# Minibinder mutations against a Photorhabdus DUF4431 protein

A loop tyrosine stood out at the binding site of this target, a DUF4431 domain-containing protein from Photorhabdus. It lay beside a second loop bearing three consecutive histidines. The starting design, an 89-residue minibinder, met both loops with its β-strands and first helix. All structures and binding outcomes here were computed predictions, not measurements.

Target sequence: MYRRIAAGKTTEHCHEEGQKVTLDGTLLRITYSGPPNYENVENGDIPETYWVLQPDKTIGCAKGAPEWGERNFMQLVVQSKFYNEYRSLVGHRVSVTGTIMYARSGHHHTPIMLETQRIEAVK

Starting binder: MRITKRYTRGNRRRILKVIELDDGRLHVLVLVIRRDGSRYPVLYVVVDPRDREEVRRSVEGVKDSIGYGDPLAIAIARDLERILEAFGQ

The predicted pose of the binder on its target:
């Protein structure tokens, strides 16, 4: 079930799709259940593994974002040429610079995502 | 205006919803209904039905998310294409 994001639900400045941000958090590697049922890999659904930011502060207001899913995780879109460069950062605290992107398909497992430009270690 | 279509093949259930927005664009939503009754969106987009490329991408998105060759994907994609074409005229 969907419900629209109500205008005025928060008094905070809202993020927008397309906004460039830099967010601190923990870089994770998460395997989700994919097609055909997006339910359980053990029953034959395709496993889909993505890098995910768990930001220090959950995104509270995002104008027009999907109402479903977990906002304390942000699936990352990372260019394939950068995976080896960033791989050692998985499991560690990072600062991610990128552009906010909202989920559009079943392969987008979090409602709010980042098109990733840069990942850097934080202490 | 709102269109809802339901699809069942064995124990597999899907829902297509198309909701007309004030500006003439359409919210398109396709849901998988899991065995425990929970719902998972496999397509959630806003489409200008007058933009042929947006229509094509949305219909292709159904097949990509549910599975190419899947009978449910074929049925939903066909219905979505017909709906979007009707609104784009």

That tyrosine was the target's Tyr38, and the neighbouring loop ran from Ala103 to His109. Each candidate made one mutation in the binder and was compared with the incumbent, the best design up to that point.

## 1. Arg34Val

With Arg34Val, in the binder's third strand, predicted affinity decreased sharply. Arginine had hydrogen-bonded to the backbone of the target's Tyr38 and rested against Glu39. Valine still touched Glu39, but its short hydrocarbon side chain could not donate a hydrogen bond, which probably accounted for the loss.

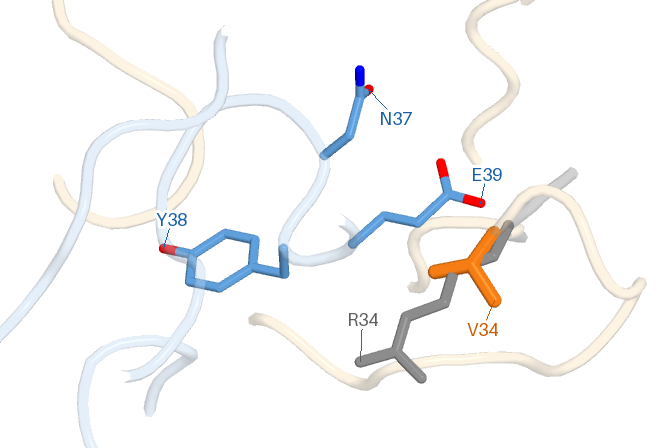
Arg34Val near the target's Asn37, Tyr38 and Glu39, with the old side chain gray, the new one orange and target residues blue. These views use one predicted model apiece and draw its polar contacts as dashes; some don't hold up in repeat predictions, and the text doesn't count them.

## 2. Tyr40Thr

Tyr40Thr, in the fourth strand, ranked worse. The binder's tyrosine had spanned both target loops, lying against Tyr38 and Gly106 and hydrogen-bonding to the Gly106 backbone and to His109. Threonine only grazed Tyr38. It too had a hydroxyl, but apparently lacked the length to deliver it to the histidine loop.

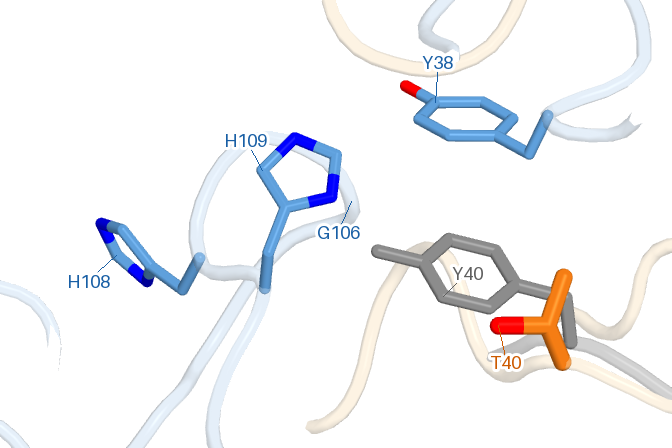
Tyr40Thr with the target's Tyr38, Gly106, His108 and His109.

## 3. Ser65Ile

The Ser65Ile candidate was far less likely to bind, by the model. This first-helix position kept its backbone hydrogen bond to the target's Tyr38, but the binder's Tyr40 lost both its hydrogen bond and its packing with Gly106. A bulky, branched side chain may have crowded the spot where the two target loops met.

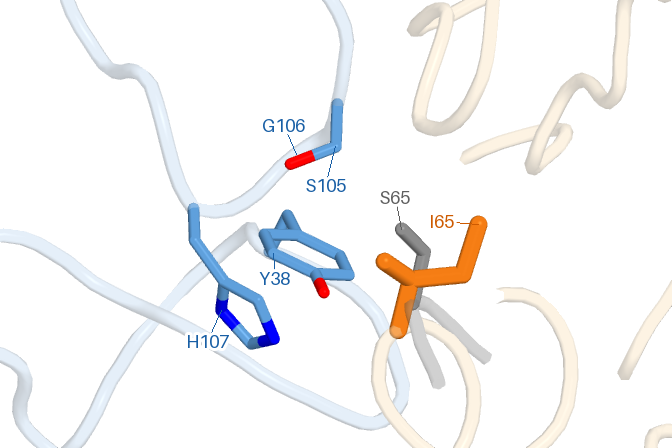
Ser65Ile beside the target's Tyr38, Ser105, Gly106 and His107.

## 4. Pro41Glu

Predicted binding was much weaker with Pro41Glu. The fourth-strand proline had sat against the target's Trp68, a natural pairing of a nonpolar ring with an aromatic face. The variant could not be placed reliably on the target, so its contacts were unknown. Losing that pairing, or proline's backbone rigidity, may have been responsible.

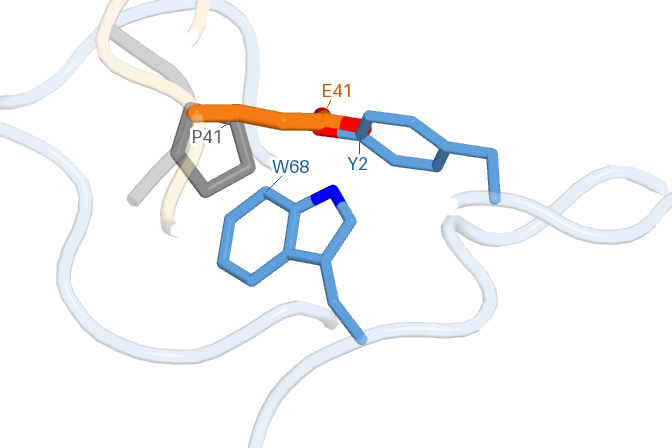
Pro41Glu, laid onto the earlier design's pose, with the target's Tyr2 and Trp68.

## 5. Arg35Asn

Arg35Asn left predicted affinity about the same. Both residues at this binder loop position touched the target's Glu39 and hydrogen-bonded to it through their own backbone. That bond did not require a particular side chain, which may explain why the positive charge was dispensable. The incumbent kept arginine.

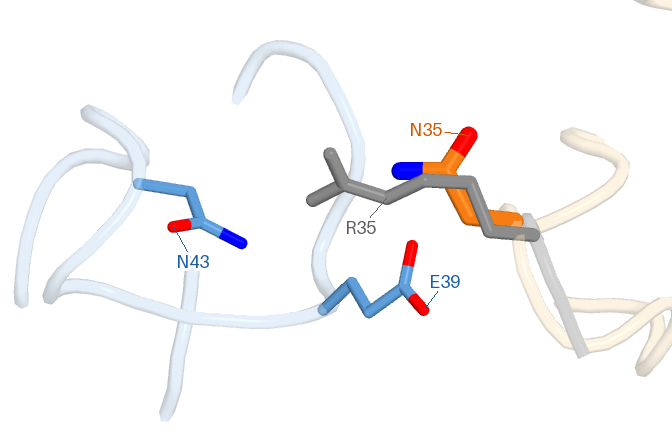
Arg35Asn near the target's Glu39 and Asn43.

## 6. Leu43Phe

Leu43Phe, in the fourth strand, was expected to reduce affinity greatly. Leucine had brushed the target's Arg104 and Ser105, and phenylalanine added only a faint touch on Gly106. The binder's Tyr44 gained packing against Ala103, Arg104 and Ser105, but its Tyr40 lost hold of Gly106 and His109. The larger ring seemed to shift the strand, trading hydrogen bonds for less useful packing.

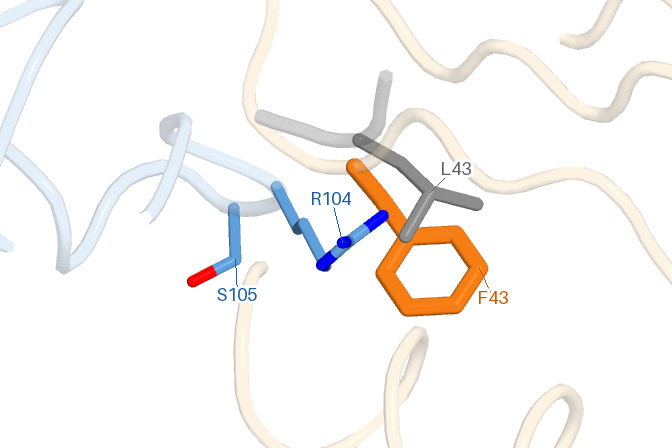
Leu43Phe alongside the target's Arg104 and Ser105.

## 7. Arg12Leu

The second-strand mutation Arg12Leu ranked worse than the incumbent. Arginine had made glancing contact with the target's Pro36 and Asn37, and leucine retained only the touch on Asn37. So small a contact change did not explain the result, although a polar side chain may have better suited this edge of the interface.

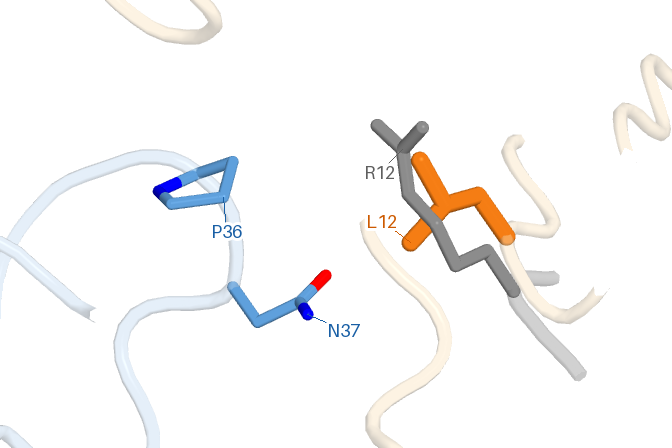
Arg12Leu near the target's Pro36 and Asn37.

## 8. Tyr40Arg

Tyr40Arg was expected to enhance affinity, and it became the incumbent. Arginine preserved the tyrosine's contact with the target's Tyr38 and its hydrogen bonds to the Gly106 backbone and His109. It exchanged packing against Gly106 for packing against Trp68, while the binder's Arg35 stopped resting on Glu39.

Arginine's flat, charged end suits aromatic neighbours and offers several hydrogen-bond donors. Taken with the threonine result, this suggested that the position needed a long side chain with a donor at its tip.

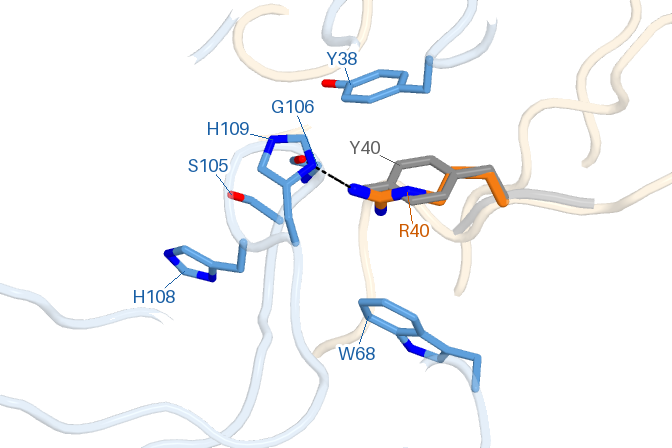
Tyr40Arg among the target's Tyr38, Trp68, Ser105, Gly106, His108 and His109.

## 9. Tyr44Asn

Predicted affinity increased with Tyr44Asn, which joined Arg40 in the incumbent. Asparagine maintained the fourth strand's main-chain hydrogen bond with the target's Arg104 but gave up the tyrosine's contact with Pro66. The contacts alone did not account for the gain. Possibly a smaller side chain let the strand settle more easily against the target loop.

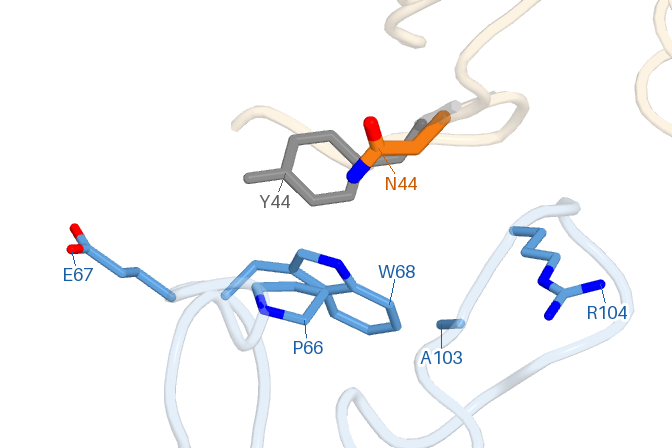
Tyr44Asn with the target's Pro66, Glu67, Trp68, Ala103 and Arg104.

## 10. Lys5Arg

Lys5Arg ranked about level with the incumbent and was not kept. Neither residue at this first-strand position made lasting contact with the target, and the swap preserved the positive charge.

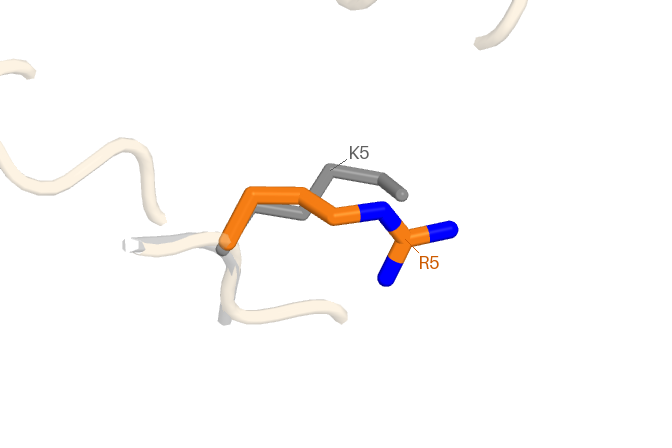
Lys5Arg, with no target residue close enough to be drawn.

## 11. Ser65Pro

Ser65Pro made predicted binding far weaker. In the incumbent, the binder's serine also hydrogen-bonded to the backbone of the target's Gly106. Proline lost that bond, keeping only the backbone link to Tyr38. The binder's Asp64 lost its backbone hydrogen bond to His107, and a salt bridge that Arg35 now made with Glu39 disappeared.

Proline may have distorted the helix. Since isoleucine had also fared badly, the position appeared to favor a small side chain able to hydrogen-bond.

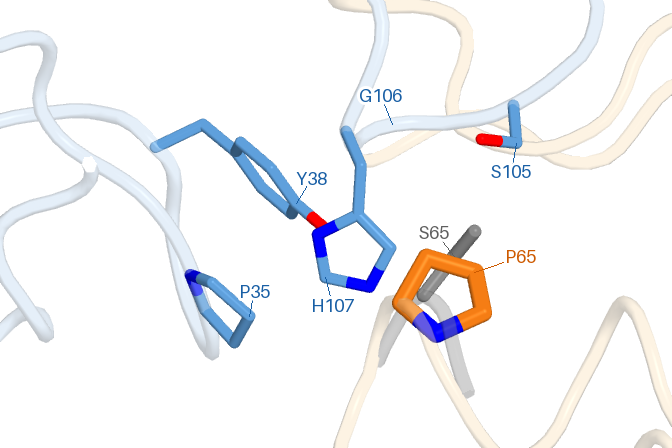
Ser65Pro with the target's Pro35, Tyr38, Ser105, Gly106 and His107.

## 12. Arg50Lys

With Arg50Lys, predicted affinity was essentially unchanged, and the incumbent stood. This binder loop position had no persistent target contact with either basic residue, so the exchange presumably had little to affect.

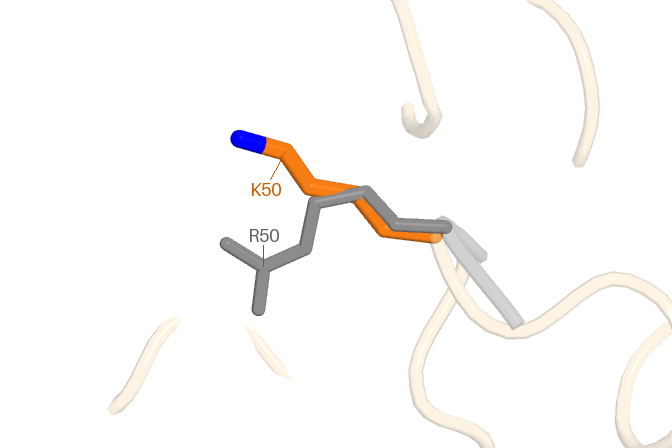
Arg50Lys, with no target residue near enough to show.

## 13. Arg14Lys

The Arg14Lys candidate was about as likely to bind as the incumbent, by the model. From the second strand, lysine reproduced arginine's hydrogen bonds to the target's Pro36 backbone and Asn37, and the binder's Arg40 gained a contact with Gly106. Either long, positively charged donor seemed adequate. Arginine was retained.

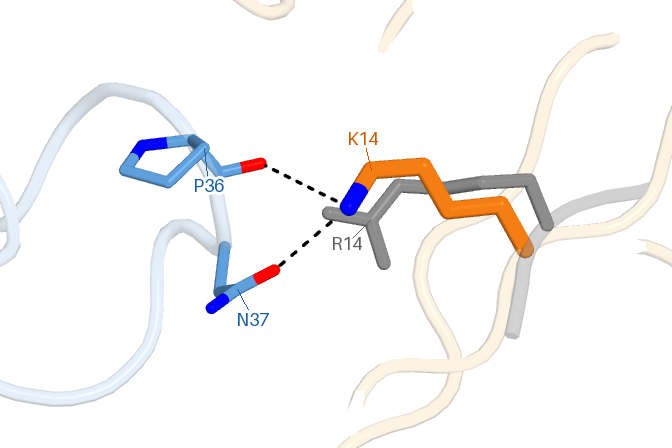
Arg14Lys beside the target's Pro36 and Asn37.

## 14. Ser58Ala

Ser58Ala made no appreciable difference to predicted binding and was not adopted. Although it shared the binder's first helix with Ser65, this serine had no stable contact with the target. Neither did alanine, so removing the hydroxyl broke no interface bond.

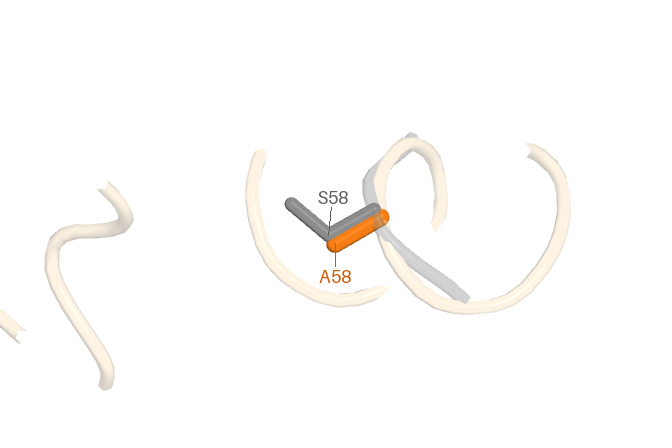
Ser58Ala, with no target residue within drawing range.

## 15. Val32Tyr

Val32Tyr, in the third strand, ranked far worse. Valine had simply nestled against the target's Asn37. Tyrosine kept that contact, reached Tyr38 and hydrogen-bonded to the Pro36 backbone, while the binder's Arg12 gained a hydrogen bond to Asn37. These additions did not explain the decline, though the large ring may have strained the fit against the loop.

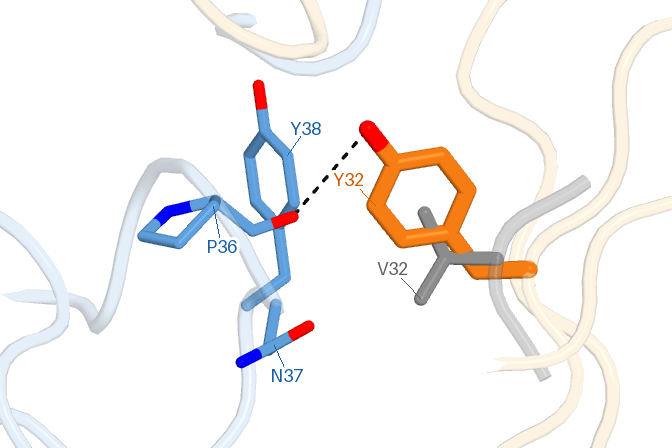
Val32Tyr with the target's Pro36, Asn37 and Tyr38.

## 16. Pro71Glu

Predicted affinity held roughly steady with Pro71Glu, and the incumbent was unchanged. Neither residue at this second-helix position engaged the target consistently. The salt bridge between the binder's Arg35 and the target's Glu39 was lost, another sign that this charge pair contributed little.

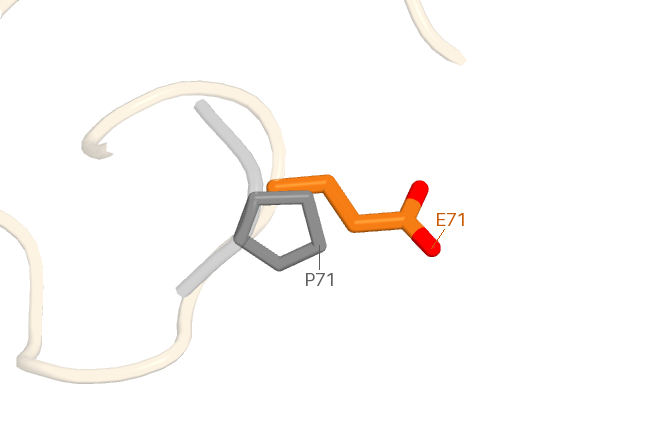
Pro71Glu, with no target residue close enough to appear.

## The final design

The best design overall carried Tyr40Arg and Tyr44Asn. It ranked far better than the start, and its interface was predicted with confidence. In this complex, Arg40 also hydrogen-bonded to the backbone of the target's His108.

Final binder: MRITKRYTRGNRRRILKVIELDDGRLHVLVLVIRRDGSRRPVLNVVVDPRDREEVRRSVEGVKDSIGYGDPLAIAIARDLERILEAFGQ

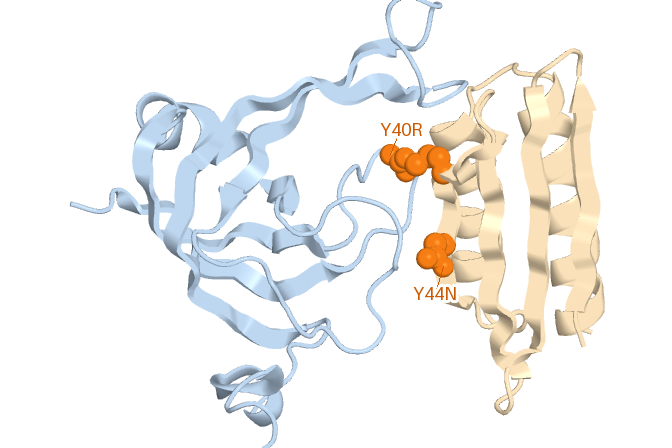
The whole final complex, with the target pale blue, the binder pale orange and the side chains that differ from the start as orange spheres.

## What the target wanted from a binder

The predictions favored long hydrogen-bond donors that could reach the backbone of the target's loops. Arginine at binder position 40 did best, touching Tyr38 and Trp68 while bonding to Gly106, His108 and His109. Arg34 served the Tyr38 backbone, and either arginine or lysine at position 14 served Pro36 and Asn37. Arginine was also preferred to leucine at position 12.

Around these, the model favored compact residues: Val32 against the target's Asn37, Pro41 against Trp68, and Ser65 between Tyr38 and Gly106. The binder's Val42 and Asn44 paired through their main chain with Gly106 and Arg104, and position 44 did better with asparagine than tyrosine. Asp64 bonded to His107, though neither it nor Val42 was varied. Position 35 tolerated the loss of its charge, and the mutations away from the interface made little difference.

The changes to avoid, by these predictions, were short side chains at binder positions 34 and 40, aromatic bulk at 32 and 43, glutamate at 41, and isoleucine or proline at 65. Added contacts were no guarantee of stronger predicted binding, especially when they came at the expense of hydrogen bonds to the target's histidine loop.